Replacements in a minibinder against a DinB family protein

The target is a DinB family protein from Bacillales.

Target sequence: MNTNQAFREEVLEAVSDLSYEELNQKISDDKWTIMQVLEHLYLMEEMIVARVWHQLQNGEDKPAEKKPFHLTTDRSRKVPAPPQVTPSEEKRTLEEMKMKLAASRTKLEDVTKRVETEELQKKSFPHPIFGDMDLAQWIEFIGYHEKRHLLQIEELKAEMN

Starting binder: MEDMTLEEFRERLDELKEAQEEFVKSDKKFSDLSDDEQFYLVSGLSDLRPLTDEEREKFKINR

Co-folded model of the target and the binder:
Amino acid sequence: MNTNQAFREEVLEAVSDLSYEELNQKISDDKWTIMQVLEHLYLMEEMIVARVWHQLQNGEDKPAEKKPFHLTTDRSRKVPAPPQVTPSEEKRTLEEMKMKLAASRTKLEDVTKRVETEELQKKSFPHPIFGDMDLAQWIEFIGYHEKRHLLQIEELKAEMN
Amino acid sequence: MEDMTLEEFRERLDELKEAQEEFVKSDKKFSDLSDDEQFYLVSGLSDLRPLTDEEREKFKINR
């Protein structure tokens, strides 16, 4: 959870001084707004946490070796988000989006409060890029996914100027 | 233990993108895919453009 908290703090800091207009600005038709990037973080955290609970309740024991998911911060390749994790077109205030992000983070924290790391490491499910990752790795991956999108936010900010 | 290289990471992202494109072109419905196939297509490292109308329709769960 320490790296997850650190990366989330970096994301929130990166957007903290942006106006409503800047957060919701559509720079081009082929790019998300910064607000949409933030909503995508929320949707991904919700989906991963839901799958983690499902595997805790229903999955067979299947430990997995550590995967190099820190590579996710490389943005030289881009893959579109399917609808399940595609942000809406709704414009939002930063406060509204921070409330959603806090809610999904509370659900993530509930996992680590209720389940010991050793139990999380007994089960796994496959990441499409890295293969089988145990549930503790999936939780840590959420932070690196957010770091990847922090870099995207910084690119969008640079394009606004 | 074999660590994935950055080039291998990039190749697997290209493969995921190709798999998504193939699914969009296919006659298959998203709801007809296995749970593992559904998760494979949706849980990757998403890089962030608006979906086309065709993509949005194809990834819907249909009755």

All structures and outcomes below are computed predictions, and none has been tested by experiment.

Trial 1. R56K replaces a helix 3 arginine that has no lasting contact with the target. In the prediction, it appears to have little effect on binding, and the starting design remains the reference. K56 only grazes target P83, so there is probably little to gain or lose by exchanging these basic side chains.

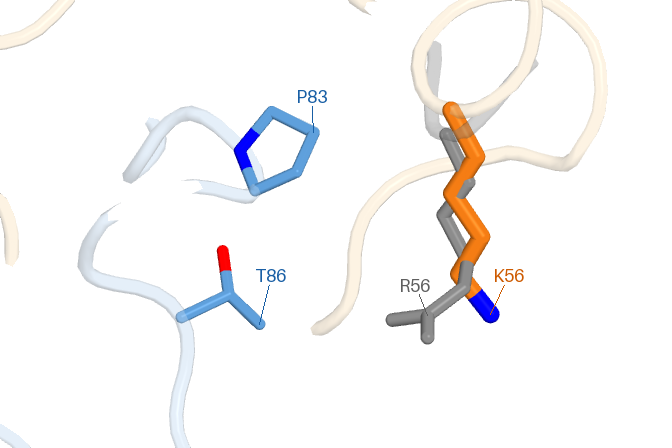
R56K near target P83 and T86, with the old side chain gray, the new one orange and target residues blue. The close-ups each come from a single predicted structure, whose polar contacts are dashed; the description keeps to bonds found in a majority of the models.

Trial 2. S46F and D47Y alter the loop after helix 2. Binder S46 touches target A81 and hydrogen-bonds through its backbone to H149; binder D47 forms salt bridges with target R75 and R148 and lies along K78 and V79. Predicted recognition of the target is poorer than in the reference. Neither new residue can be placed reliably. Added bulk or lost charge may be responsible, but the replacements cannot be judged separately.

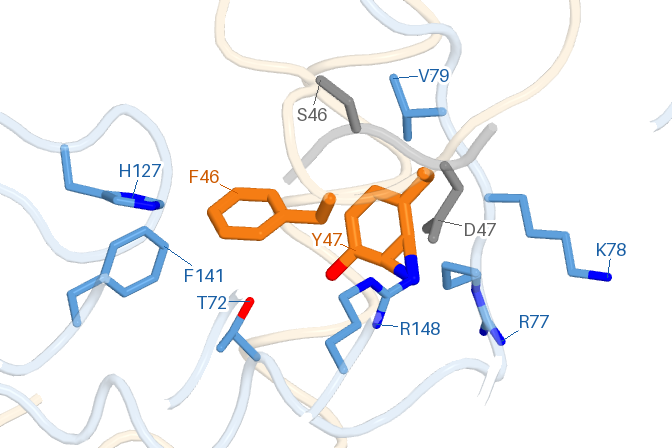
S46F and D47Y, with target K78, V79 and R148.

Trial 3. L45H replaces a loop leucine resting on target T72, H127, F141 and R148. Compared with the reference, the variant shows about the same computed affinity, and it is not kept. H45 still contacts target T72, F141 and R148, and adds hydrogen bonds to T72 and the V79 backbone. Binder L48 loses some packing, which may offset these gains.

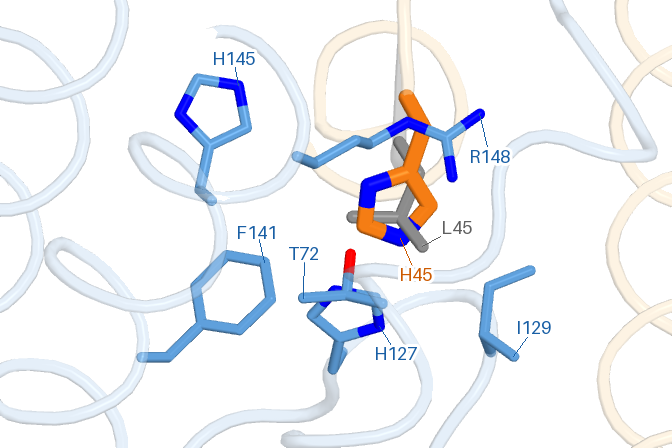
L45H among target T72, H127, F141 and R148.

Trial 4. T5S changes a loop residue that grazes target L71, and F9K replaces a helix 1 ring lying against target L71, T72, I129 and F130. The variant is predicted to bind far less strongly than the reference. The new residues have no dependable modelled position. Putting a charge on a largely hydrophobic patch is the likelier cause, though T5S may contribute.

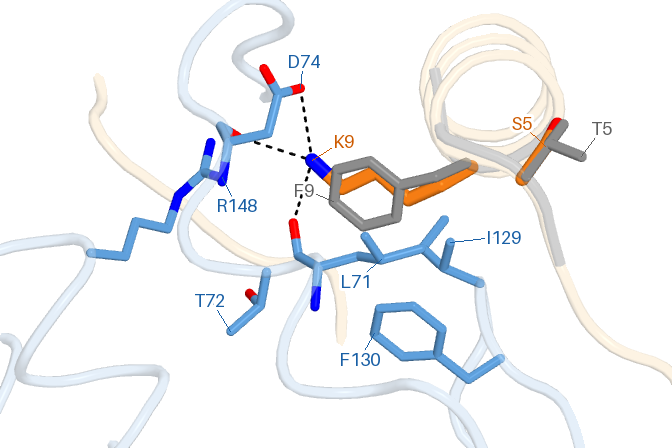
T5S and F9K, with target L71, T72, I129 and F130.

Trial 5. Q20G removes a helix 1 side chain that hydrogen-bonds to the target P80 backbone, while L48V shortens a loop residue touching target W32, V37, H40, H149 and Q152. By prediction, the variant should bind less tightly than the reference. Its contacts are too uncertain to explain this, although glycine can loosen a helix and valine has less reach than leucine.

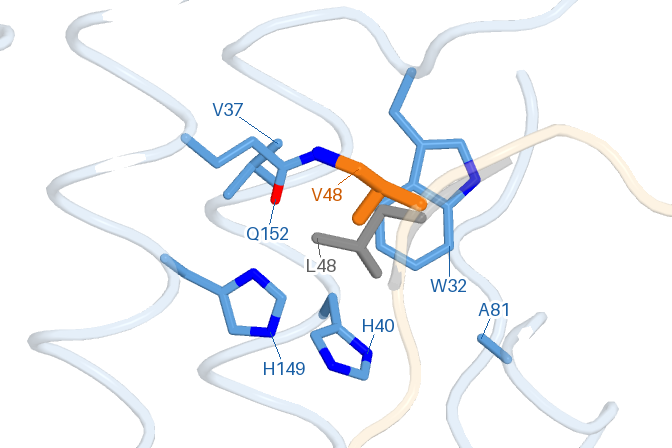
L48V, with target W32, V37, H40, H149 and Q152.

Trial 6. L48D puts a carboxylate in place of the same leucine, which packs against target W32, Q152 and their neighbors. The predicted binding call is a large improvement, and this variant becomes the reference. D48 lies against target K31 and W32 and hydrogen-bonds to the W32 backbone and to Q152. These polar bonds seem to outweigh the lost hydrophobic packing: a site occupied by leucine can still offer partners for a polar group.

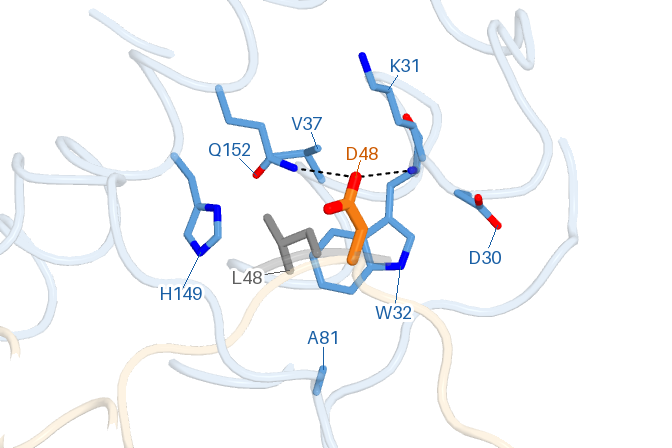
L48D beside target K31, W32 and Q152.

Trial 7. D47L replaces the loop aspartate that forms salt bridges with target R75 and R148 and pairs its backbone with target V79 and A81. The replacement appears to impair modelled binding severely. L47 packs along target V79 through P82 and makes a backbone hydrogen bond to H149, but the salt bridges and backbone pairing are gone. Nonpolar contact is apparently a poor substitute.

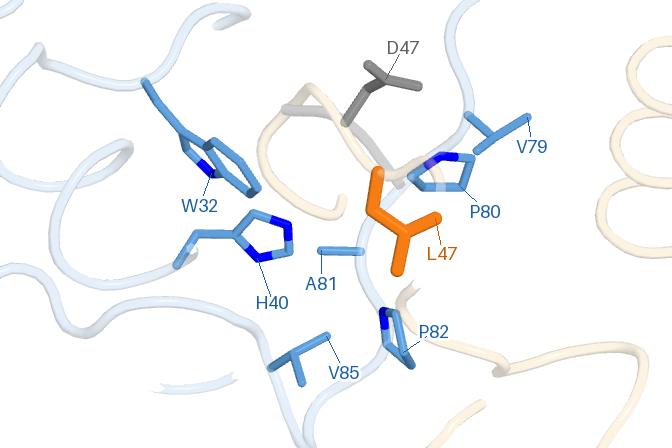
D47L beside target V79, P80, A81 and P82.

Trial 8. L45E puts an acid where leucine touches target T72, F141 and R148, and D47F puts a ring where aspartate pairs with target R75 and R148. Computed recognition is far poorer than in the reference. E45 hydrogen-bonds to target H127 and touches F141, while F47 meets target H40, P80 through P82, and V85. As with D47L, the aspartate's polar bonds vanish, which could suffice to explain the result; the share of L45E is unknown.

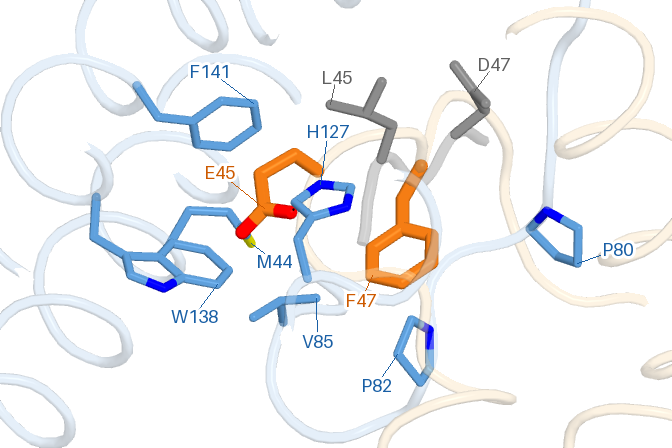
L45E and D47F, with target P80, P82, V85, H127 and F141.

Trial 9. F39Y and Y40R change helix 2, where F39 sits against target M47, R51, F125 and W138, and Y40 against target P128. Relative to the reference, the variant shows a large loss of predicted affinity. Y39 keeps target R51 but trades its other partners for P126, hydrogen-bonding to that backbone, and R40 scarcely reaches target P128. Lost hydrophobic packing at either position may be the cause.

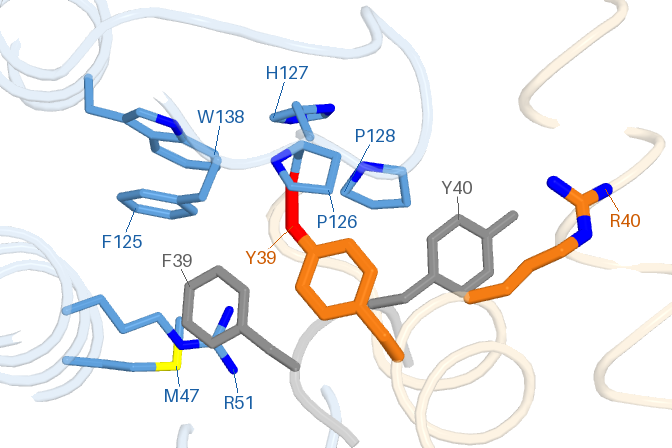
F39Y and Y40R, with target R51, F125, P126, P128 and W138.

Trial 10. L13Q replaces a helix 1 leucine touching target R77, V79 and I129, and P50K a loop proline touching target D30. The variant is modelled to bind more strongly than the reference and takes its place. Q13 retains contact with target R77 and I129, and K50 hydrogen-bonds to the target D29 backbone. Polar side chains may suit these partly charged surroundings, but neither replacement can be credited alone.

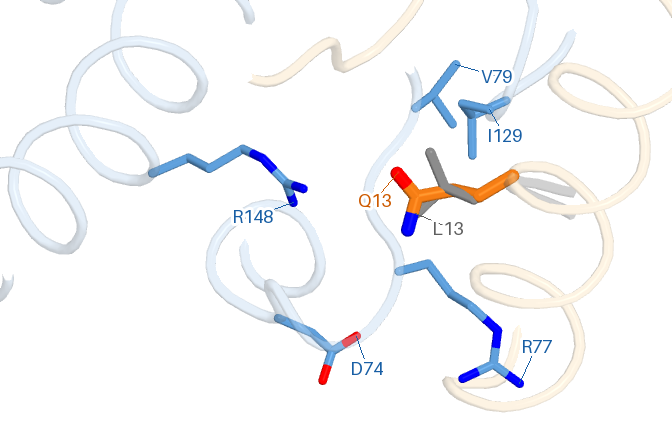
L13Q near target R77, V79 and I129.

Trial 11. R10I removes a helix 1 arginine that forms a salt bridge with target D74, hydrogen-bonds to S76 and lies against the like-charged R77. The variant is expected to bind less tightly than the reference. I10 keeps only the packing on target R77, suggesting that the arginine's polar bonds are worth more than any relief from repulsion.

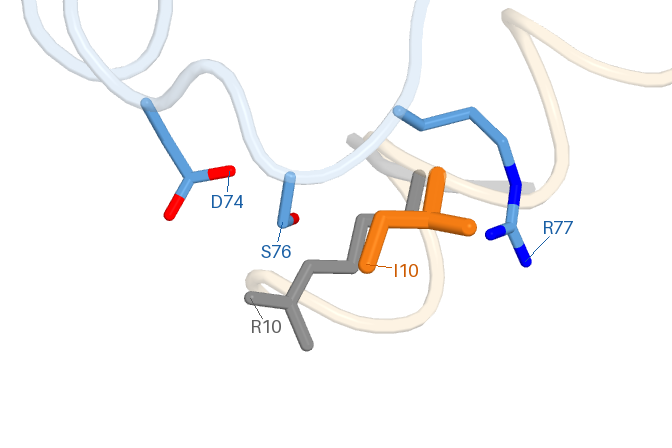
R10I beside target D74, S76 and R77.

Trial 12. D47P replaces the aspartate that, in the current reference, forms a salt bridge with target R75 and backbone hydrogen bonds with V79 and A81. The computed binding call is much weaker than the reference. P47 merely rests on target H40 and A81. Proline has neither a charge nor a backbone NH, which probably explains why those bonds disappear.

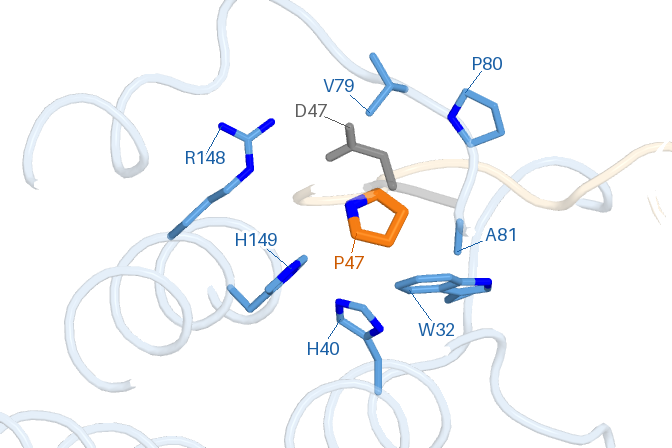
D47P, with target H40, V79, A81 and R148.

Trial 13. F39E and Y40L replace the helix 2 rings, the first packed against target M47, R51, F125 and W138, the second against target P128. The pair appears to impair predicted binding greatly. L40 still touches target P128, whereas E39 has only a salt bridge to target R51. As in trial 9, the loss accompanies broken packing at binder position 39, though neither trial isolates it.

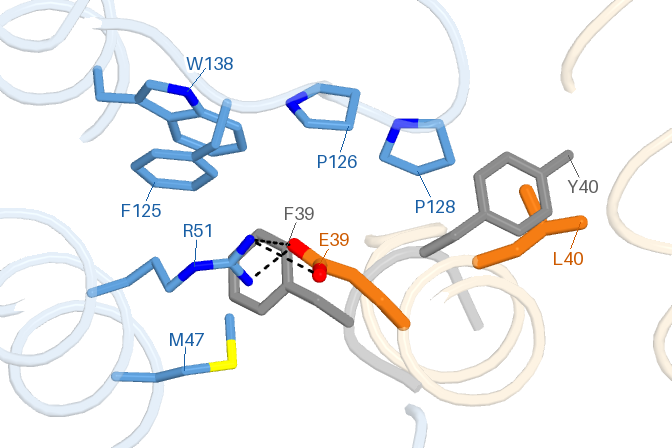
F39E and Y40L, with target M47, R51, F125, P128 and W138.

Trial 14. K17E reverses the charge of a helix 1 residue that brushes target V79, and R49K changes a loop residue lying on target K78 and P80. Predicted recognition improves over the reference, and both replacements are carried forward. E17 packs against target V79 and P80, while K49 keeps the arginine's partners. Binder Q20 and S46 gain hydrogen bonds to target P80 and H40, respectively. A closer fit along this target loop may be the reason, and either replacement could produce it.

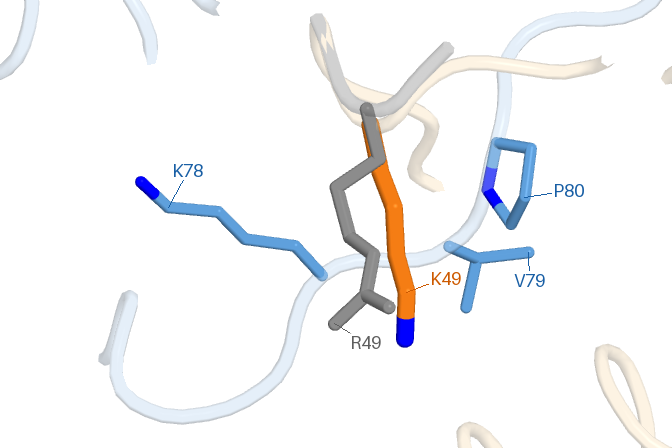
R49K beside target K78, V79 and P80.

Trial 15. F9N puts a small amide in place of the ring contacting target L71, T72, I129 and F130. Compared with the reference, the variant shows a steep loss of computed affinity. N9 reaches only target L71. Consistent with trial 4, this patch seems to need a large hydrophobic side chain.

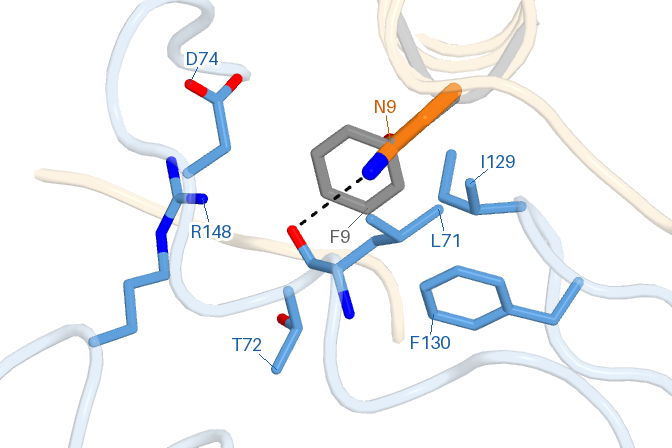
F9N, with target L71, T72, I129 and F130.

Trial 16. F59T replaces a helix 3 phenylalanine that covers target P82 and P83 and hydrogen-bonds through its backbone to Q84. The variant is predicted to bind less strongly than the reference. T59 touches only target P83, probably because threonine is too small to span both proline rings.

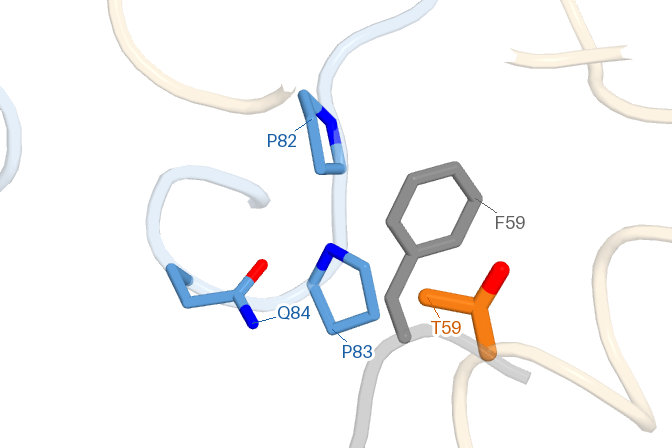
F59T near target P82, P83 and Q84.

The best design is the reference from trial 14, carrying L13Q, K17E, L48D, R49K and P50K. It is predicted to bind far better than the starting design, and its interface is modelled with confidence.

Final binder: MEDMTLEEFRERQDELEEAQEEFVKSDKKFSDLSDDEQFYLVSGLSDDKKLTDEEREKFKINR

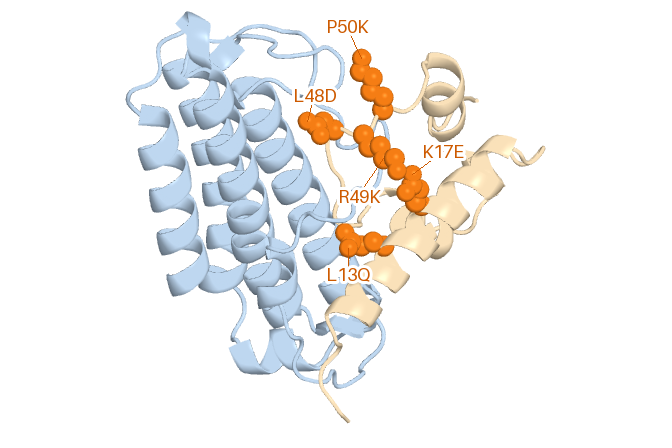
The final complex, with the target pale blue, the binder pale orange and the side chains that differ from the start as orange spheres.

Against this target, the predictions favor an acidic binder loop supported by aromatic anchors. Binder position 47 suits aspartate, which pairs with the target V79 and A81 backbone and reaches R75 or R148. Binder position 48 also suits aspartate, for hydrogen bonds to target W32 and Q152. Phenylalanine is preferred at binder position 9, against target L71, I129 and F130, and at 59, against target P82 and P83. Paired replacements suggest the same at 39, against target M47, F125 and W138.

The predictions also favor keeping binder R10 opposite target D74, and they support binder Q13 with K50 and E17 with K49, each tested only as a pair. Binder position 45 tolerates histidine, and 56 tolerates lysine. The choices to avoid, as modelled, are nonpolar residues at 47, isoleucine at 10, and polar or charged residues in place of the aromatic anchors.